# Tuning a minibinder against an arsenate reductase

The target is an arsenate reductase from Mortierellaceae fungi, possibly a single domain of the full protein.

Target sequence: MAGSLTIYHNPSCSKSREAKNYLDQEATTKGFQLEVIEYLKDSPSPEQIKQILGFLVEGKGDGEDEQAVYGKFLRNNSGVSTTQEVLESLGEHCANMQRPIVVNWAANKAVVCRK

The binder is a helical miniprotein of 94 residues.

Starting design: QPLTRKQEEDQAEAFILDVVEDGEIDPDQRAVLAEMIARVKSSEDRRLIRRAIRLVESDPSPENRRRALRLLRRVMSSPANRRILIRLLERLAQ

Structure prediction before any mutation:
Amino acid sequence: MAGSLTIYHNPSCSKSREAKNYLDQEATTKGFQLEVIEYLKDSPSPEQIKQILGFLVEGKGDGEDEQAVYGKFLRNNSGVSTTQEVLESLGEHCANMQRPIVVNWAANKAVVCRK
Amino acid sequence: QPLTRKQEEDQAEAFILDVVEDGEIDPDQRAVLAEMIARVKSSEDRRLIRRAIRLVESDPSPENRRRALRLLRRVMSSPANRRILIRLLERLAQ
Repeated sequence: MAGSLTIYHNPSCSKSREAKNYLDQEATTKGFQLEVIEYLKDSPSPEQIKQILGFLVEGKGDGEDEQAVYGKFLRNNSGVSTTQEVLESLGEHCANMQRPIVVNWAANKAVVCRK
Repeated sequence: QPLTRKQEEDQAEAFILDVVEDGEIDPDQRAVLAEMIARVKSSEDRRLIRRAIRLVESDPSPENRRRALRLLRRVMSSPANRRILIRLLERLAQ
């Protein structure tokens, strides 16, 4: 059984392209599948957003509070502190979603890959 | 299949947020903006693009980045300008 990762990708963003190129090479080298979702065309569902946020919260550092995690998920998210506020922001513009985000659905892990 | 109006607006919004986000314009973004200036028909809209570039490149304070974003949003309120941008971004993504 080959593992799989999902990248929520914006091909117009250089940081997103860099991460995808790295993961394309890793997928070939290590034999896992990379699913690429252009979230501006195929936005994650509210349920998927809730799941990804949960993965990010579960994986947060000990000194990081939950509100900082919501800030990582959105681009310019001052004051957002709840899942519902994240969903409302993305409903206005899915462009507000941070990118890229990499999800391992089998392991219930997610990371924002900015730098 | 062609993008919906909402998808066009989101594509344009994502790009202009990228232009102002880090206080400098990366070379791919700069090339797209230069091509926009060559193709956008409205002289006022071309002026707004040039002004936004100057704000980010000369003094990218948080205030100037917000001002540049407002100018670019005015440019992208035009469906014709959004379509020009989207074609350029499709070429970049290839």

The site on the target includes a cluster of arginines (R75, R99 and R114), a loop carrying L40 and K41, the stretch from E92 to N96, and the segment from N10 to R17. The binder lays its first helix across the first three features, while its second and fifth helices and a loop meet the last.

Every structure and outcome here is a computed prediction, not a measurement. Each mutant is built on the best design so far, called the working design, and compared with it. Swaps always refer to binder residues.

## 1. L3F, E13N, L17I, D28L

With these four swaps, predicted affinity is far lower. In the starting design, binder L3, E13 and L17 rest against target K41, A95 and R75 respectively, and D28 forms a salt bridge with target R17. Leucine cannot keep that charge pair, but the mutant has no reliable pose, so the loss cannot be traced to one swap. The starting design stays.

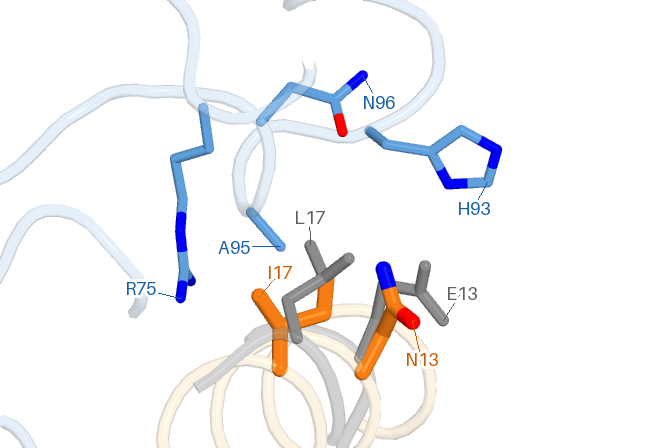
L17I and E13N near target R75, H93, A95 and N96, with old side chains in gray, new ones in orange and target residues in blue. The close-ups each come from a single predicted structure, whose polar contacts are dashed; some don't hold up in repeat predictions, and the text doesn't count them.

## 2. D10I

Predicted affinity is lower for D10I, and the swap is dropped. Binder D10, in the first helix, hydrogen-bonds to target H93 and touches C94. Isoleucine keeps the C94 contact and adds one with target L40, but its side chain cannot hydrogen-bond. The extra nonpolar contact apparently fails to repay the lost bond.

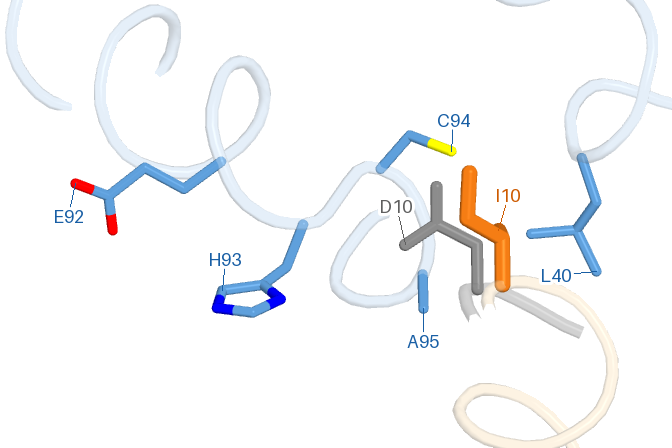
D10I among target L40, H93, C94 and A95.

## 3. D10E

D10E gives higher predicted affinity and becomes the working design. Glutamate keeps the hydrogen bond to target H93, lies against H93 and C94, and adds hydrogen bonds to the backbone of C94 and A95. Binder Q7 also settles against target K41. The charge is unchanged, so the likely explanation is reach: one more methylene brings the carboxylate to backbone groups that aspartate does not engage.

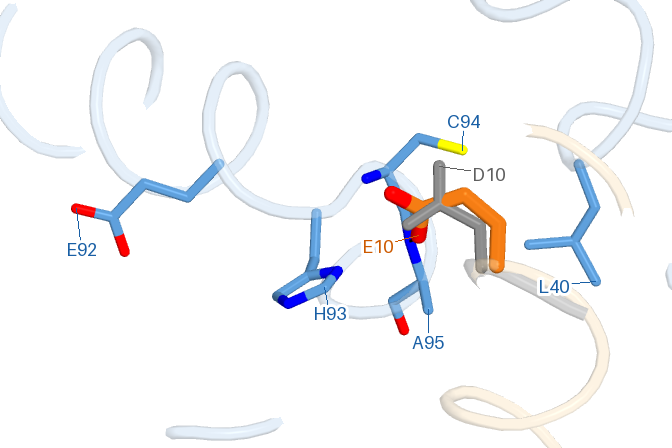
D10E beside target H93, C94 and A95.

## 4. A12V, A14D, L17Q, D22E

Predicted affinity is about the same with this set. In the first helix, binder D14 keeps alanine's contacts with target L40 and R75, adding hydrogen bonds to N10 and Y39 and salt bridges to R75 and R99. Binder Q17 trades packing on target R75 and A95 for a hydrogen bond to N96. In the following loop, E22 pairs with target R114 instead of K15. Position 12 has no steady contact either way.

Binder D18, E21 and L89 gain polar contacts too, although E21 loses target R99. Polar groups must shed water to pair up, which may explain why so many new bonds bring no net benefit. None of the swaps is kept.

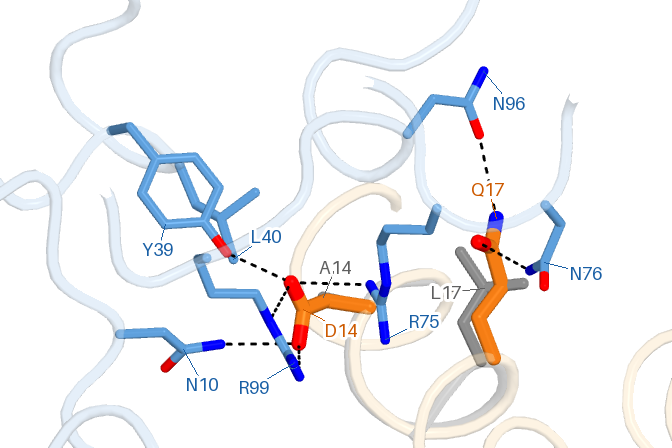
A14D and L17Q with target N10, Y39, L40, R75, N96 and R99.

## 5. D18R, D22N, L92Y

Here predicted affinity is much lower, and no dependable pose emerges. Binder D18 normally bridges target R75 and R99 from the first helix, so an arginine there would face like charges. D22N also removes the acid paired with target K15, while L92Y enlarges a fifth-helix residue that only grazes target S12 and R17. Repulsion is plausible but is not tested alone. The working design stands.

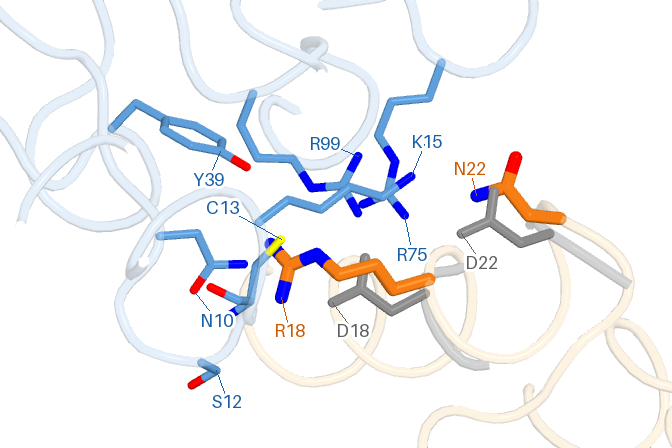
D18R and D22N near target K15, R75 and R99, with the mutant laid onto the working design's pose.

## 6. L3Q, Q11S, D18I

This trio leaves predicted affinity far lower and is discarded. L3Q puts a polar group where leucine leans on target K41, Q11S shortens a side chain that covers target L40, and D18I removes the charge that pairs with target R75 and R99. The model cannot place the mutant with confidence, and any of the three could contribute.

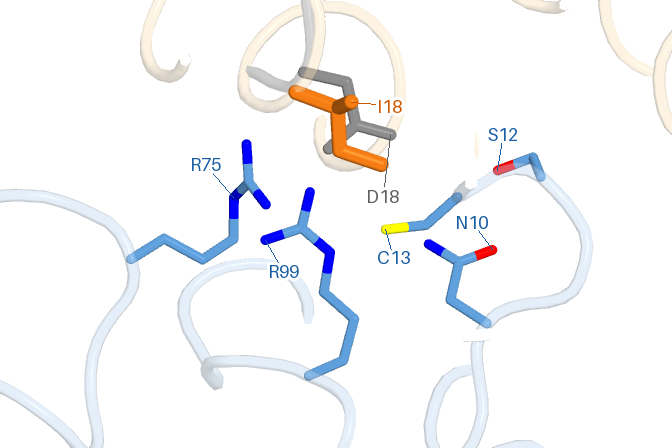
D18I near target R75 and R99.

## 7. E10S

E10S alone is enough for far lower predicted affinity. Glutamate's bonds to target H93 and the C94 and A95 backbone give way to an unresolved pose. Serine can hydrogen-bond, but it is probably too short to reach these partners or supply the packing that even isoleucine offered. E10 stays.

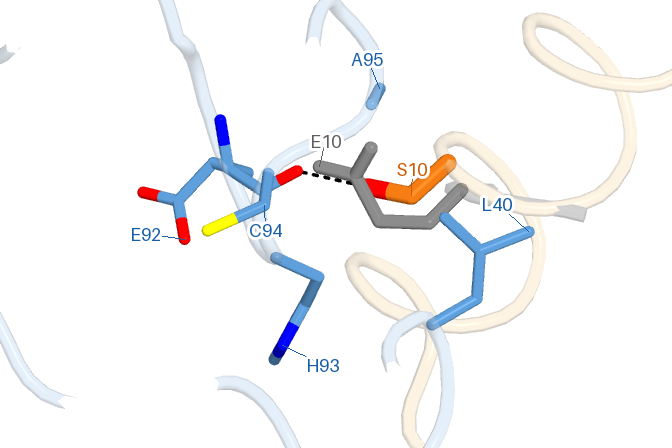
E10S beside target H93, C94 and A95.

## 8. Q7F

Predicted affinity is sharply lower with Q7F. Binder Q7, early in the first helix, touches target K41 and hydrogen-bonds to its backbone. Phenylalanine lies against L40 and K41 but cannot make that bond. Binder L3, Q11 and L17 also lose contacts with target K41, L40 and A95 respectively, suggesting that the ring disturbs how the helix sits. Glutamine is retained.

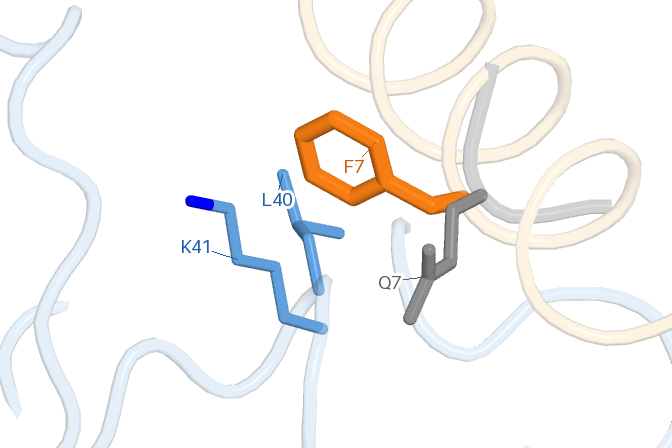
Q7F against target L40 and K41.

## 9. K6N, Q11W, E13Y, L89S

Together, these swaps lower predicted affinity. Binder W11 adds target P11 to its contact with L40, but the other positions give ground. N6 loses lysine's hydrogen bond to the backbone of target E92, and Y13 keeps target H93 but loses A95, as does binder L17. In the fifth helix, S89 only brushes target S12, where leucine sat firmly. These losses may outweigh anything tryptophan offers, and the set is dropped.

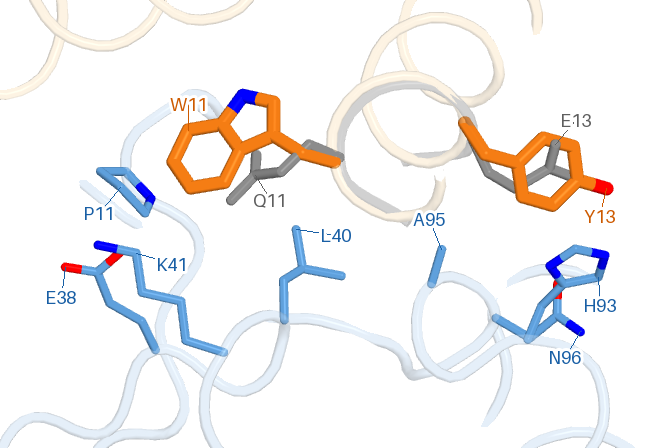
Q11W and E13Y with target P11, L40, H93 and A95.

## 10. E10R, E13M, D18S, D22E

The result is far lower predicted affinity, with no trustworthy pose. E10R reverses the charge that meets target H93 and the nearby backbone, and D18S removes the acid facing target R75 and R99. Those look more disruptive than a methionine beside target H93 and A95 or a longer acid at binder position 22, though this mutant cannot separate them. Nothing carries forward.

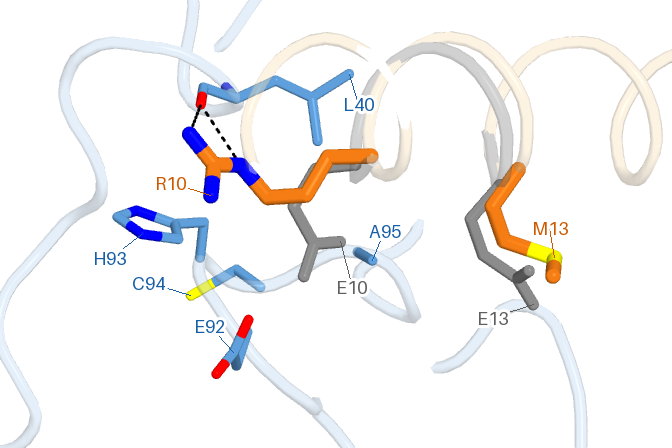
E10R and E13M near target H93, C94 and A95.

## 11. L3F, E13I, D18T, L92F

Predicted affinity comes out much lower for this combination, which is set aside. The binder gains rings at position 3, by target K41, and position 92, near target S12 and R17, plus a branched residue by target H93 and A95. Threonine cannot replace D18's salt bridges to target R75 and R99. That makes it a suspect, but the pose is too uncertain to say more.

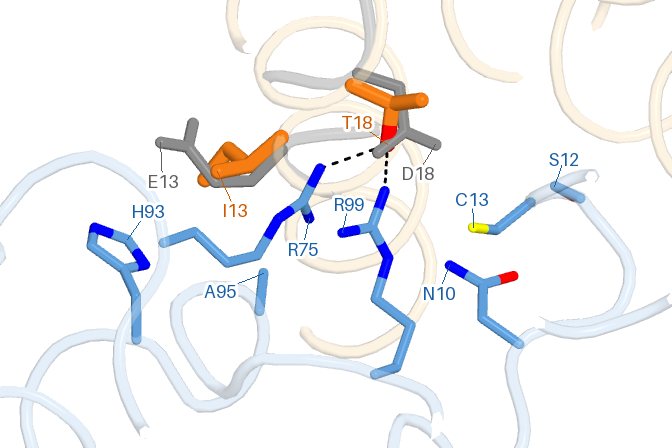
D18T and E13I near target R75, R99, H93 and A95.

## 12. E13R, A14G, E21V, L92M

This mutant has lower predicted affinity. Binder R13 keeps its contacts with target H93 and A95 and adds a hydrogen bond to N96, while M92 settles on target S12. However, G14 loses alanine's contact with target L40, and glycine tends to weaken helices. V21, at the end of the first helix, gives up salt bridges to target R75 and R99. Binder D22 takes over both arginines, apparently without making up the deficit. The working design is unchanged.

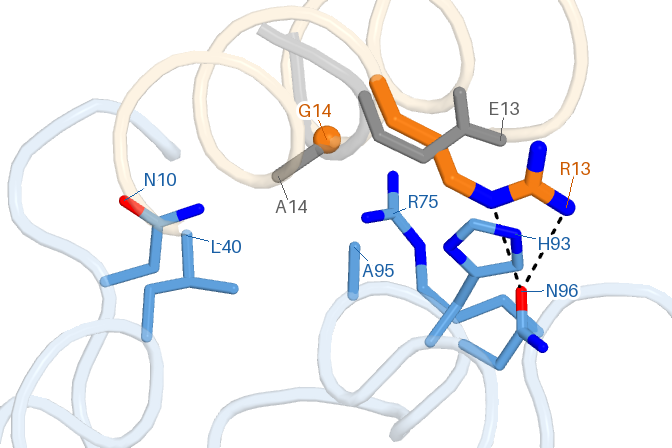
E13R and A14G with target L40, R75, H93, A95 and N96.

## 13. E13L, D26E, A80S

Predicted affinity is higher, and all three swaps join the working design. Binder L13 lies against target H93 and A95 as glutamate did, and a nonpolar side chain may suit this ring and methyl group better. In the loop after the first helix, E26 hydrogen-bonds to target S14, which the shorter aspartate now only skims. Position 80 makes no steady contact before or after, and binder L17 loses target A95. Leucine and glutamate are both plausible sources of the gain.

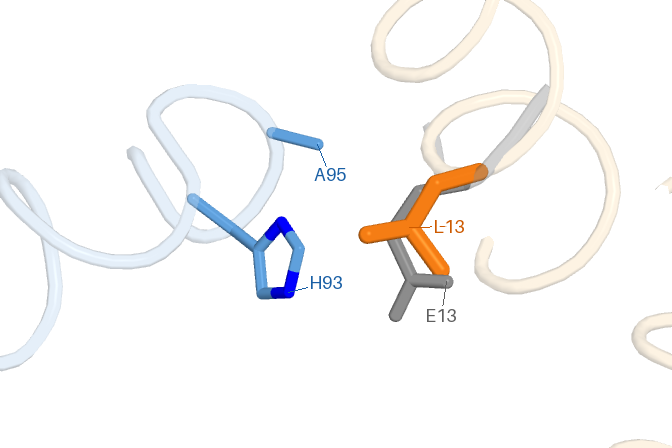
E13L against target H93 and A95.

## 14. E10A, L17H, L92N

These changes make predicted affinity far lower and leave the pose undetermined. Alanine cannot make E10's side-chain bonds to target H93, C94 and A95. The other swaps put polar residues where binder L17 meets target R75 and binder L92 now meets target R17. Given the serine result, E10A could be sufficient, though it is not isolated here. None is kept.

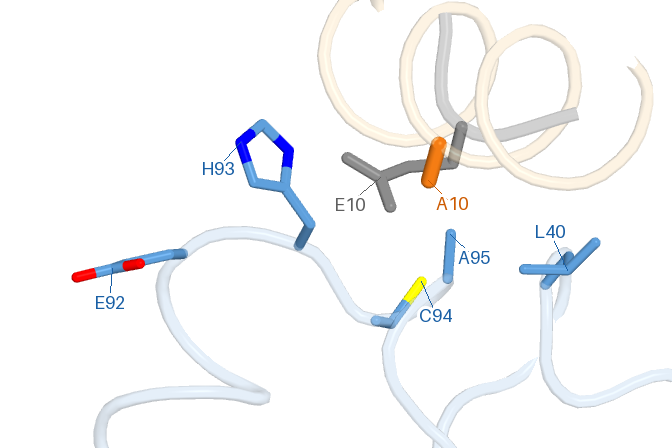
E10A beside target H93, C94 and A95.

## 15. Q1S, Q11Y, D22E, A31R

Higher predicted affinity makes this mutant the working design. Binder Q11 touched only target L40, whereas tyrosine spreads over L40 and K41 and hydrogen-bonds to E38. A ring tipped with a hydroxyl seems well suited to a nonpolar patch bordered by an acid. Binder D22 had no steady partner by this point, and E22 reaches target R114. Positions 1 and 31 have no lasting target contact. Tyrosine is an appealing explanation, but the gain belongs to the whole set.

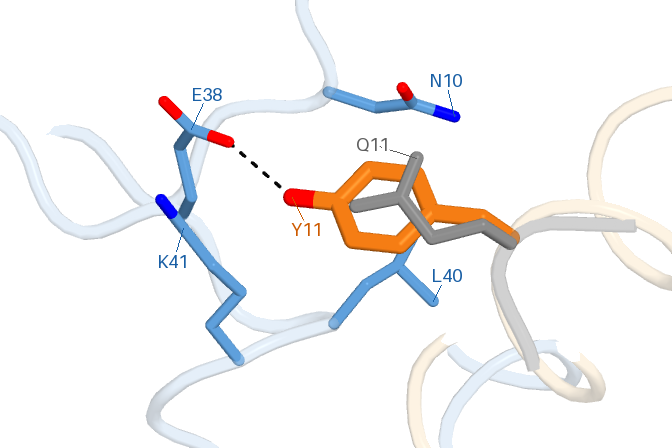
Q11Y with target E38, L40 and K41.

## 16. L3V, A14V, L17V

With three valines, predicted affinity is much lower, and the working design stays. Binder V3 scarcely reaches target K41. V14 keeps target L40 and adds A95, but loses its backbone hydrogen bond to R75. V17 still touches target R75, while binder L92 loses target R17. Valine branches close to the backbone and fits helices less well than alanine or leucine, so two in the first helix may add to the cost.

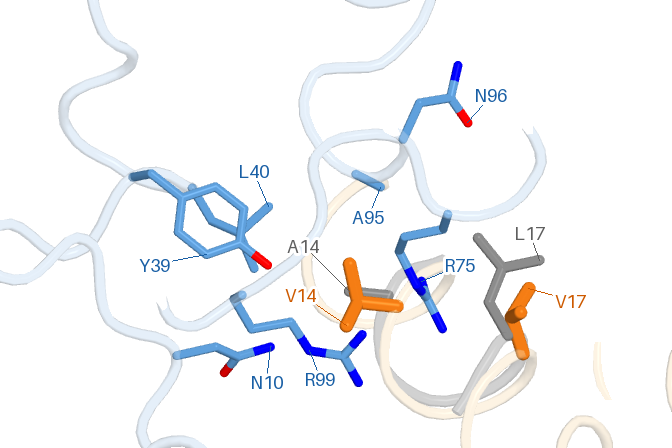
A14V and L17V near target L40, R75 and A95.

## What this target wants

The best design overall is mutant 15, which carries Q1S, D10E, Q11Y, E13L, D22E, D26E, A31R and A80S. Its predicted affinity is far higher than the starting design's, and its interface is modelled with confidence.

Final design: SPLTRKQEEEYALAFILDVVEEGEIEPDQRRVLAEMIARVKSSEDRRLIRRAIRLVESDPSPENRRRALRLLRRVMSSPSNRRILIRLLERLAQ

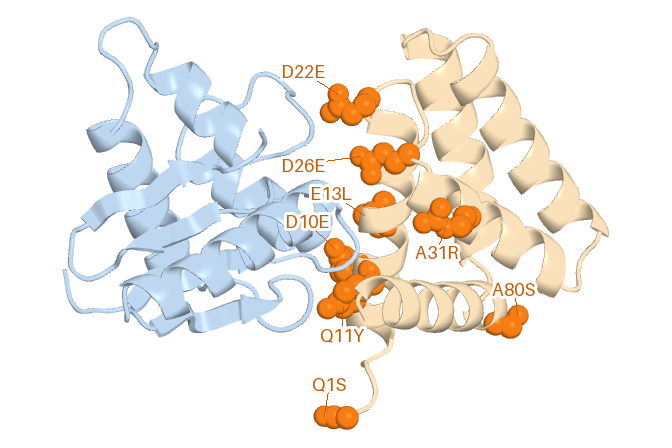
The final complex, with the target in pale blue, the binder in pale orange and side chains that differ from the start as orange spheres.

The predictions favor a first helix anchored by precise polar contacts. The clearest evidence is for glutamate at binder position 10, reaching target H93 and the C94 and A95 backbone, and glutamine at position 7, bonding to the backbone of target K41. Both were tested by single swaps.

They also favor acids facing the target's arginines: binder D18, E21 and E22 against R75, R99 and R114, and D28 against R17. Every mutant lacking D18 has far lower predicted affinity, although each carries other swaps.

Evidence for the remaining positions also comes from combined swaps. The best design has tyrosine at 11 by target E38, L40 and K41, leucine at 13 on H93 and A95, and a small alanine at 14. Binder K6 and E26 bond to target E92 and S14, and leucines at 3, 17, 89 and 92 complete the packing.

The predictions argue against shortening binder E10 or making it nonpolar, putting phenylalanine at position 7, stripping acids from opposite the arginines, and introducing valines together at 3, 14 and 17. Extra contacts alone do not guarantee higher predicted affinity, so the safer changes appear to be those that extend a side chain's reach while preserving the bonds already in place.